# Reading the interface of a minibinder for a Streptomycetaceae response regulator

The starting design is a 68-residue minibinder that lays its second and third helices against a largely hydrophobic, mostly helical surface of its target, a response regulator transcription factor from Streptomycetaceae.

Target sequence: MEIPILICAGQPLMRSGLSSALVAEPDIRVVGETADGSTASALARELNPAVVVADFELADMTGIDLVRELLRPSREAPRTLLMAPAEGDAVLESILAGATGIVTRNTLVEDFPQAIRAMATGHSFLSPDIAALLLGWVRDKQPALFPALGLNLLTFREREILALLANGMSNAEISKRLCIVQSTVKFHISQLLRKLGLRDRLQAAVFAHQNGVT

Starting design: SSTPAEIRAKQREIERQYRRFPQLRPAVEDFEVVLRAQGITDENQILNLLLTFLKILGEPAEAQARAQ

Backbone model:
């Protein structure tokens, strides 16, 4: 079964790169490409693609404007995969416009087939950096609800340091154990506190014990 | 821990928000997938986090609706 898609990107190299990568997939068919949002809207009505892949900046409008145009009173509107800047305002506006999937320019071209397949089967898709942004919004609002979730945001090094500090090690002891300088230990501790929504080292130790990180 | 009635009440509240702001459903469903991929399987915790996300989106969605 083939998934018909439409590509709308103002930059020719972006449009060509997406097309080349997606044409290689046996279950994906690129039915049209354009730089213009107005042309994309007309093509979507004519070709009835399952997914429209839209860049944020188009020749005549934003990708957000195109999402709004495509969703204007239609029961058969295509699902939209929007490439947005990883910025809070842009992501919020993309959500409010009704974008079905959101990725960024940091999203690897080889990851687009997975996103398109998910969207064609009725699911949505968020790239990891967009997902991290949304997790951060909720963490900042309700940090008490988020302790276990934050563990998956930690790097391997941050998780190692969390375990060591939970066992009572000083920064000097952690520095020796991991063979890194104390300023690097302090940096990792500040990062894990931010990601976990915790105020200080004591809270990190309590969090680690409560969540079985030792 | 939440009772089945409390869980159903939270589910109904989420559905009410979807009827009020249908454009938010994709993002909230995406966020649920993200939460589950992070290993959160407790339904009550999922629903509390989804309701928190809806609160974050709700004021801007309300403002957008008034401007139209």
């Amino acid at each position: 079964m083939e998934i018909p898609i439409l590509i709308c990107a103002g930059q020719p190299l972006m449009r060509s790169g997406l097309s080349s990568a997606l044409v290689a997939e046996p279950d994906i068919r690129v039915v049209g490409e354009t730089a213009d949002g107005s042309t994309a809207s007309a093509l979507a009505r004519e070709l009835n693609p399952a997914v429209v892949v839209a860049d944020f900046e188009l020749a005549d409008m934003t990708g957000i404007d195109l999402v709004r145009e495509l969703l204007r009173p239609s029961r058969e509107a295509p699902r939209t995969l929007l490439m947005a800047p990883a910025e809070g305002d842009a992501v919020l506006e993309s959500i409010l416009a009704g974008a079905t999937g959101i990725v960024t320019r940091n999203t690897l071209v080889e990851d687009f087939p997975q996103a398109i397949r998910a969207m064609a089967t009725g699911h949505s898709f968020l790239s990891p950096d967009i997902a991290a942004l949304l997790l951060g919004w909720v963490r900042d609002k309700q940090p008490a609800l988020f302790p276990a979730l934050g563990l998956n945001l930690l790097t391997f090094r941050e998780r190692e340091i969390l375990a060591l500090l939970a066992n009572g090690m000083s920064n000097a002891e952690i520095s020796k154990r991991l063979c890194i300088v104390q300023s690097t230990v302090k940096f990792h501790i500040s990062q894990l506190l931010r990601k976990l929504g915790l105020r200080d080292r004591l809270q990190a130790a309590v969090f680690a014990h409560q969540n079985g990180v030792t | 821990s939440s009772t089945p009635a409390e869980i159903r009440a939270k589910q109904r509240e989420i559905e009410r928000q979807y009827r009020r702001f249908p454009q938010l459903r994709p993002a909230v469903e995406d966020f649920e997938v993200v939460l589950r991929a992070q290993g959160i399987t407790d339904e009550n915790q999922i629903l509390n986090l989804l309701l928190t996300f809806l609160k974050i989106l709700g004021e801007p969605a309300e403002a957008q609706a008034r401007a139209q």

From binder helix 2, Phe31 meets the target's Leu134, Leu135 and Val138, while Asp30 lies against target Ser124 and Leu126. Helix 3 runs from the target's Leu145 and Phe146, past Trp137 and Lys141, to Leu92 and Ile95.

Every structure and binding effect described here is predicted by computation, not measured. Each candidate is made from, and compared with, the current lead, meaning the best design so far.

## 1. P60L

What happens when leucine replaces the binder's Pro60 in helix 3?

Prediction: P60L is predicted to be strongly deleterious. Pro60 rests against target Leu92, whereas the leucine variant cannot be placed reliably on the target. Proline's compact ring or its effect on helix shape may matter, but there are no new contacts to judge by. The starting design remains the current lead.

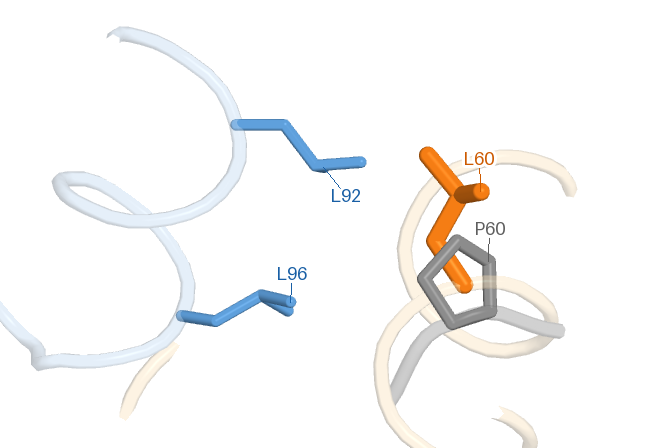
P60L laid onto the earlier design's pose, with the old side chain gray, the new one orange, and target Leu92 and Leu96 blue. Only one of the repeated predictions is pictured each time, with dashes for its possible hydrogen bonds; the text counts only contacts that most of the models share.

## 2. D30I

How does the binder fare with isoleucine in place of Asp30 in helix 2?

Prediction: D30I is expected to be deleterious and is dropped. Isoleucine still touches target Ser124 and Leu126 but cannot make aspartate's hydrogen bond to Ser124. Binder Pro26 gains a contact with target Thr100. A bulky, branched hydrophobic group may be a poor match for this partly polar loop.

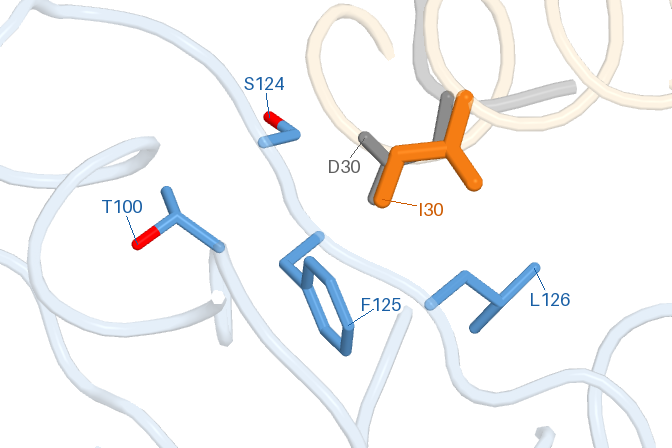
D30I beside target Thr100, Ser124, Phe125 and Leu126.

## 3. K55D

What follows from reversing the charge at binder position 55 in helix 3?

Prediction: K55D is predicted to be beneficial. Lys55 has no steady partner on the target, while Asp55 forms a salt bridge with target Lys141. Pairing opposite charges probably explains the gain, which comes despite a lost hydrogen bond between binder Gln38 and target Asn152. This candidate becomes the current lead.

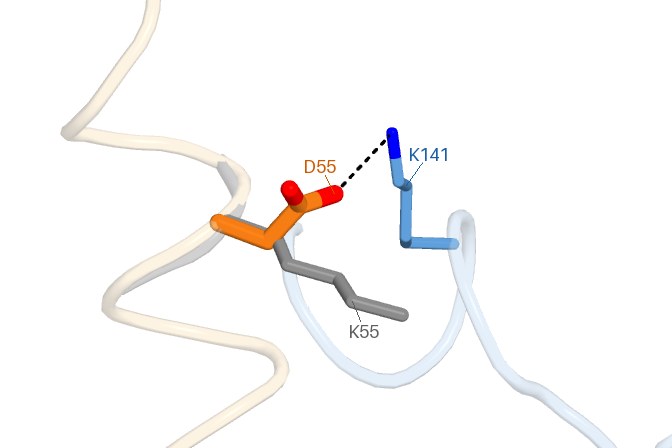
K55D with target Lys141.

## 4. L24N and L57Y

What if the binder's Leu24 in helix 2 becomes asparagine and its Leu57 in helix 3 becomes tyrosine?

Prediction: Together, L24N and L57Y have a strongly deleterious computed effect, and neither is kept. The leucines contact target Leu96 and Ile95, respectively, and the variant has no dependable bound arrangement. Added polarity may suit this hydrophobic patch badly, though either substitution or both could be responsible.

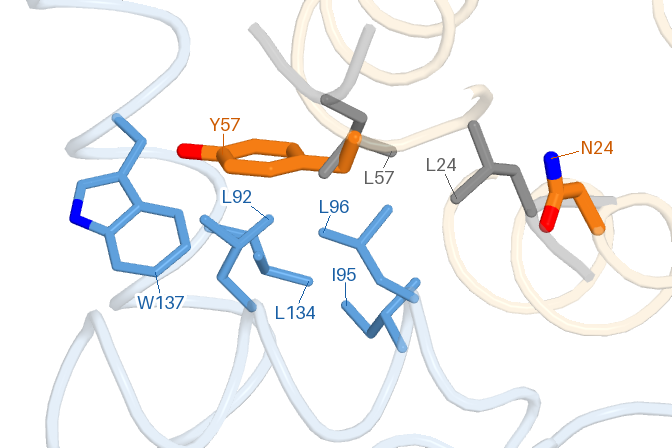
L57Y and L24N near target Leu92, Ile95, Leu96, Leu134 and Trp137.

## 5. V34Y and F53L

How does the binder respond to gaining an aromatic ring in helix 2 and losing one in helix 3?

Prediction: V34Y with F53L is predicted to be strongly beneficial, and both join K55D in the current lead. Val34 touches target Ala131 and Leu135, while Tyr34 lies over Ala131 and Ala132. Leu53 keeps phenylalanine's contacts with target Leu134 and Val138 but gives up Trp137.

Elsewhere, binder Asp30 gains a hydrogen bond to the backbone of target Leu126, and binder Gln45 reaches target Leu149. Binder Leu24 and Leu49 lose touch with target Leu96 and Leu145, respectively. The small alanines may leave room for a ring while leucine lets helix 3 settle differently, but neither substitution can be credited alone.

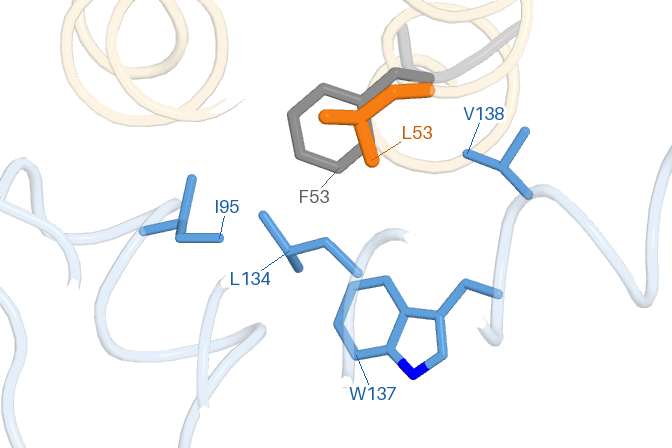
F53L among target Ile95, Leu134, Trp137 and Val138.

## 6. F31Y and Q45G

What comes of adding a hydroxyl to binder Phe31 in helix 2 while removing the side chain of Gln45 in helix 3?

Prediction: The combination of F31Y and Q45G is expected to be strongly deleterious, so the current lead stands. Phe31 sits among target Leu134, Leu135 and Val138, and Gln45 touches target Leu149. With both changed, no trustworthy complex emerges. Burying a hydroxyl could be costly and glycine could loosen the helix, but their effects cannot be separated here.

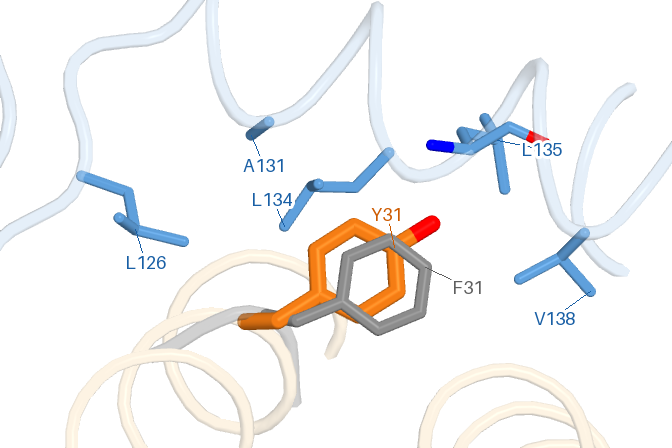
F31Y with target Leu126, Ala131, Leu134, Leu135 and Val138.

## 7. L49F

What does phenylalanine do in place of the binder's Leu49 in helix 3?

Prediction: L49F is predicted to be deleterious and is set aside. Leucine contacts target Phe146 and Leu149. Phenylalanine keeps both and adds Leu135, Val138 and Leu145, while binder Gln45 loses its contact with target Leu149. The wider reach does not explain the result, although the rigid ring may disturb neighbouring packing.

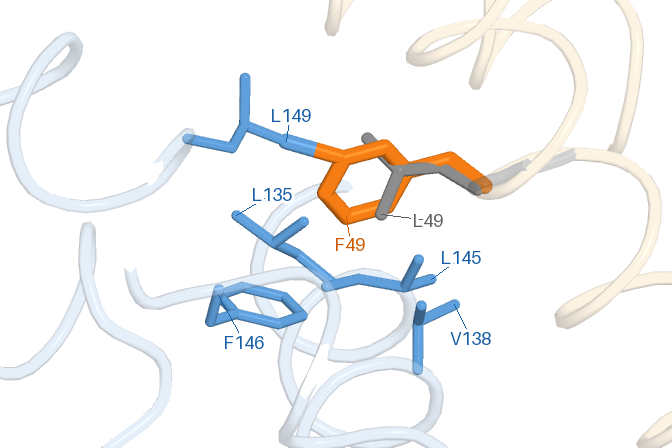
L49F amid target Leu135, Val138, Leu145, Phe146 and Leu149.

## 8. D30G

What if binder Asp30 in helix 2 loses its side chain altogether?

Prediction: A beneficial effect is predicted for D30G, which enters the current lead. Aspartate lies along target Ser124, Phe125 and Leu126 and hydrogen-bonds to the Leu126 backbone, whereas glycine only grazes Ser124 and Leu126. Meanwhile, binder Tyr34 reaches target Pro128, and binder Gln64 gains a hydrogen bond to the backbone of target Leu96.

Read alongside D30I, this suggests that leaving room for the target loop matters more than hydrogen bonding from this side chain.

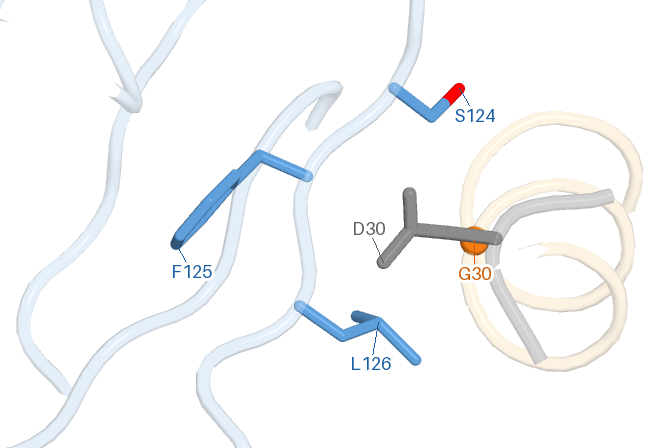
D30G next to target Ser124, Phe125 and Leu126.

## 9. L57W

How does tryptophan compare with leucine at binder position 57 in helix 3?

Prediction: The modelled effect of L57W is deleterious, and leucine stays. Leu57 touches target Ile95, while tryptophan also spans Leu92, Leu134 and Trp137. However, binder Phe31 and Ile56 both lose contact with target Val138. The large ring may win its own contacts by wedging the centre of the interface apart.

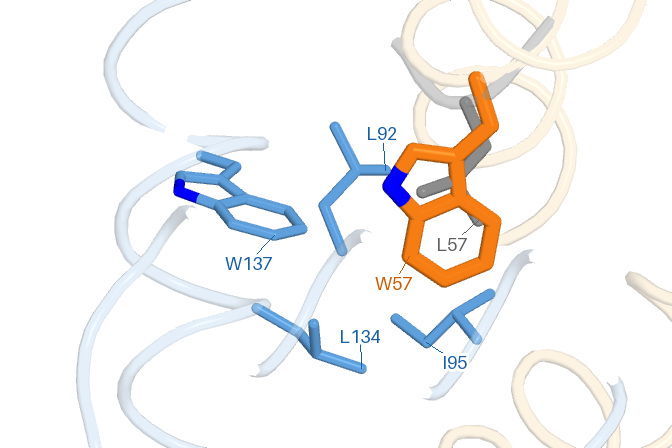
L57W with target Leu92, Ile95, Leu134 and Trp137.

## 10. F31R

What is the effect of arginine at binder position 31 in helix 2?

Prediction: F31R is predicted to be strongly deleterious and is not retained. Phenylalanine nestles against target Leu134, Leu135 and Val138, but with arginine the binder finds no convincing placement. Those hydrocarbon side chains offer nothing to offset a buried charge, which is a likely cause.

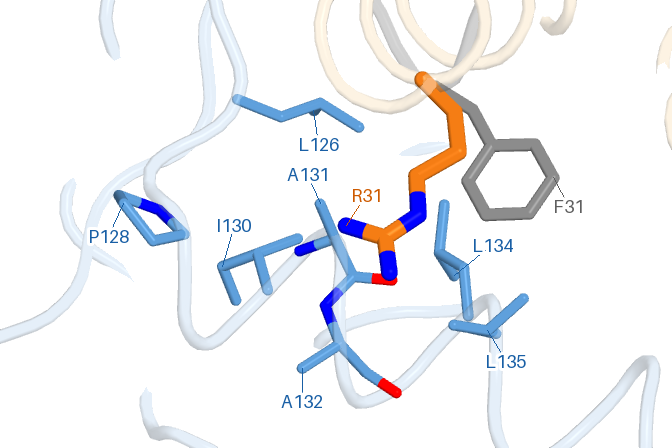
F31R laid onto the earlier design's pose, near target residues including Leu126, Ala131, Leu134 and Leu135.

## 11. F31K

How does lysine fare at the same binder position?

Prediction: F31K is also expected to be strongly deleterious, leaving the current lead unchanged. Phenylalanine's fit against target Leu134, Leu135 and Val138 again gives way to an uncertain binding mode. The shared result with arginine suggests that this patch needs a nonpolar partner.

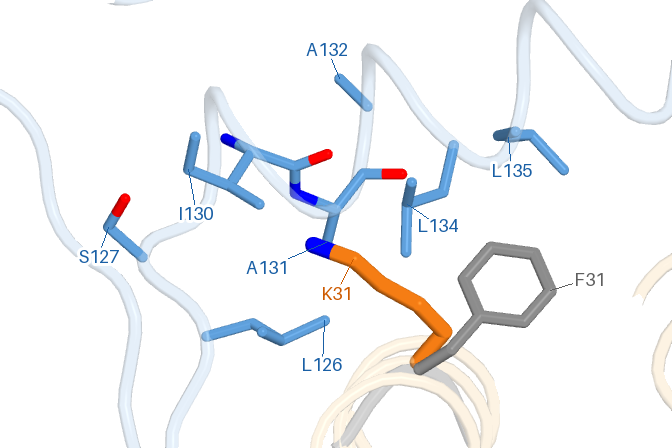
F31K laid onto the earlier design's pose, near target residues including Ala131, Leu134 and Leu135.

## 12. T52V

What changes when a methyl group replaces the hydroxyl of binder Thr52 in helix 3?

Prediction: T52V is predicted to be neutral, so threonine remains. Both side chains contact target Val138, Lys141 and Gln142. They have nearly the same shape, and the hydroxyl appears to contribute little here.

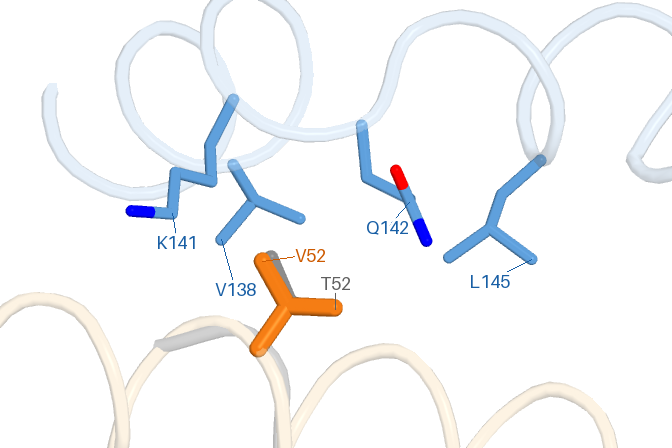
T52V beside target Val138, Lys141, Gln142 and Leu145.

## 13. L49A

What results from trimming binder Leu49 in helix 3 to alanine?

Prediction: L49A comes out as neutral for predicted binding and is not carried forward. Alanine keeps the contact with target Phe146 but no longer reaches Leu149, and the backbone of binder Gly30 gains a hydrogen bond to target Ser124. Leucine's extra reach may be dispensable, or the new bond may compensate.

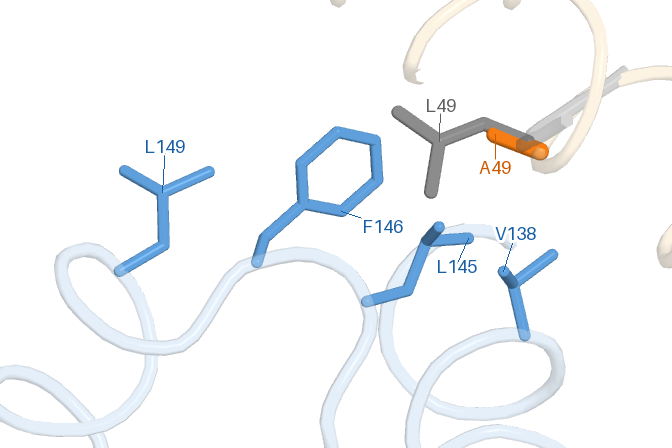
L49A with target Val138, Leu145, Phe146 and Leu149.

## 14. E29N

What happens when binder Glu29 in helix 2 becomes the shorter, uncharged asparagine?

Prediction: A neutral effect is computed for E29N, and the current lead keeps glutamate. Either residue merely brushes target Ser124, so the position probably lies too near the edge of the interface for this change to count.

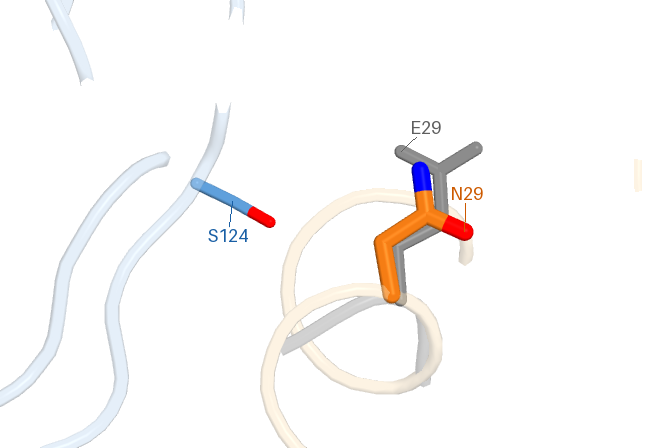
E29N near target Ser124.

## 15. Q38L and L49M

How does the binder fare with leucine at position 38 in helix 2 and methionine at position 49 in helix 3?

Prediction: Q38L and L49M are predicted to be neutral as a pair, and neither is adopted. Gln38 only skims target Asn152, whereas Leu38 meets target Leu153. Met49 adds target Val138 to leucine's partners, Phe146 and Leu149. Binder Tyr34 also trades target Pro128 for Ala132 and Leu135. The extra hydrophobic contact brings no evident gain, though opposing effects could be cancelling.

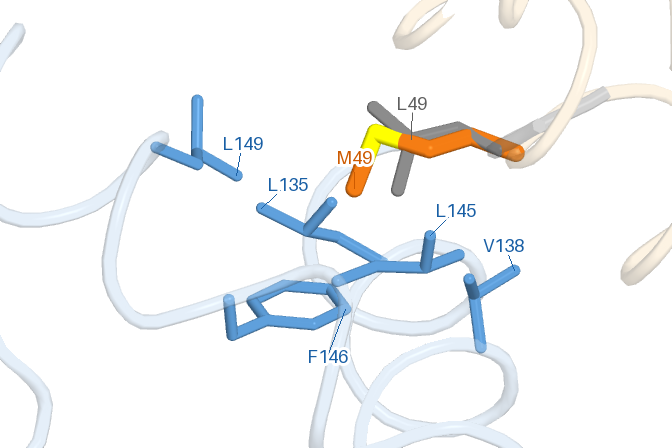
L49M among target Leu135, Val138, Leu145, Phe146 and Leu149.

## 16. T52G and Q64E

What if binder helix 3 takes glycine at position 52 and glutamate at position 64?

Prediction: The expected effect of T52G with Q64E is neutral, so the current lead is retained. Threonine's contacts with target Val138, Lys141 and Gln142 dwindle to a faint touch on Val138 and Gln142, and binder Phe31 loses Val138. Gln64 rests on target Leu96 and hydrogen-bonds to its backbone, while Glu64 instead forms a salt bridge with target Arg68. That charge pair may offset the lost packing.

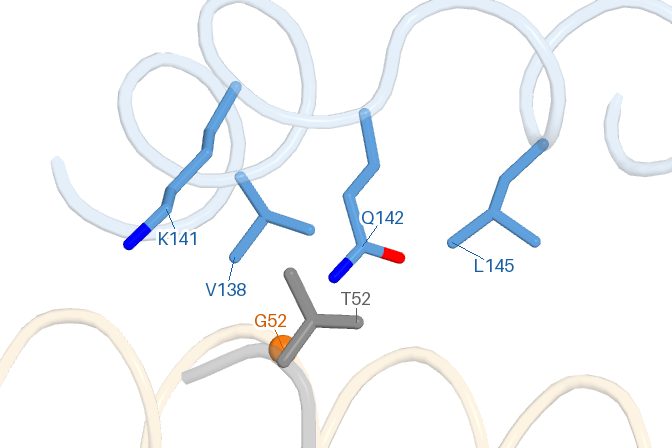
T52G with target Val138, Lys141, Gln142 and Leu145.

## The overall best design

Candidate 8 is the best of the series. It carries D30G, V34Y, F53L and K55D, a combination predicted to be strongly beneficial relative to the start.

Final design: SSTPAEIRAKQREIERQYRRFPQLRPAVEGFEVYLRAQGITDENQILNLLLTLLDILGEPAEAQARAQ

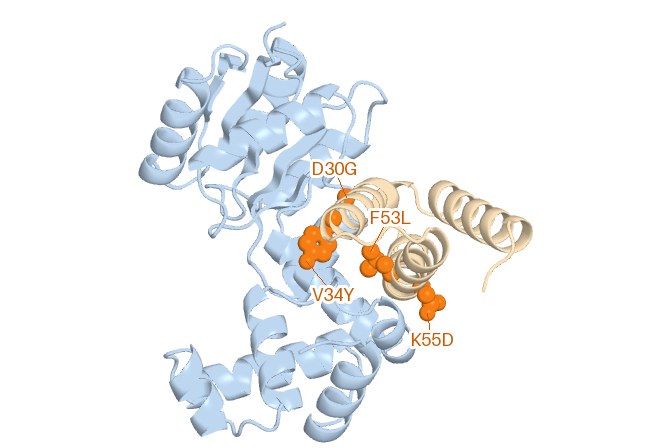
The whole final complex, with the target pale blue, the binder pale orange and the side chains that differ from the start as orange spheres.

## What this target wants from a binder

The predictions favor a hydrophobic centre, with binder Phe31, Leu53 and Ile56 covering the target's Leu134, Leu135, Trp137 and Val138. To one side, binder Ala27, Leu57 and Pro60 supply modestly sized nonpolar groups for target Leu92, Ile95 and Leu96. Binder Tyr34, lying over target Pro128 and Ala131, is favored in combination with Leu53.

Around that centre, the predictions favor aspartate at binder position 55, opposite target Lys141, and glycine at position 30, beside the target's Ser124 loop. Binder positions 29 and 52 appear more tolerant, and position 49 accepts alanine as well as leucine.

The changes they advise against are a positive charge at binder position 31, leucine at 60, isoleucine at 30, and the pairs L24N with L57Y and F31Y with Q45G. Large aromatic rings at 49 and 57 are also disfavored: they touch more of the target, yet predicted binding is poorer.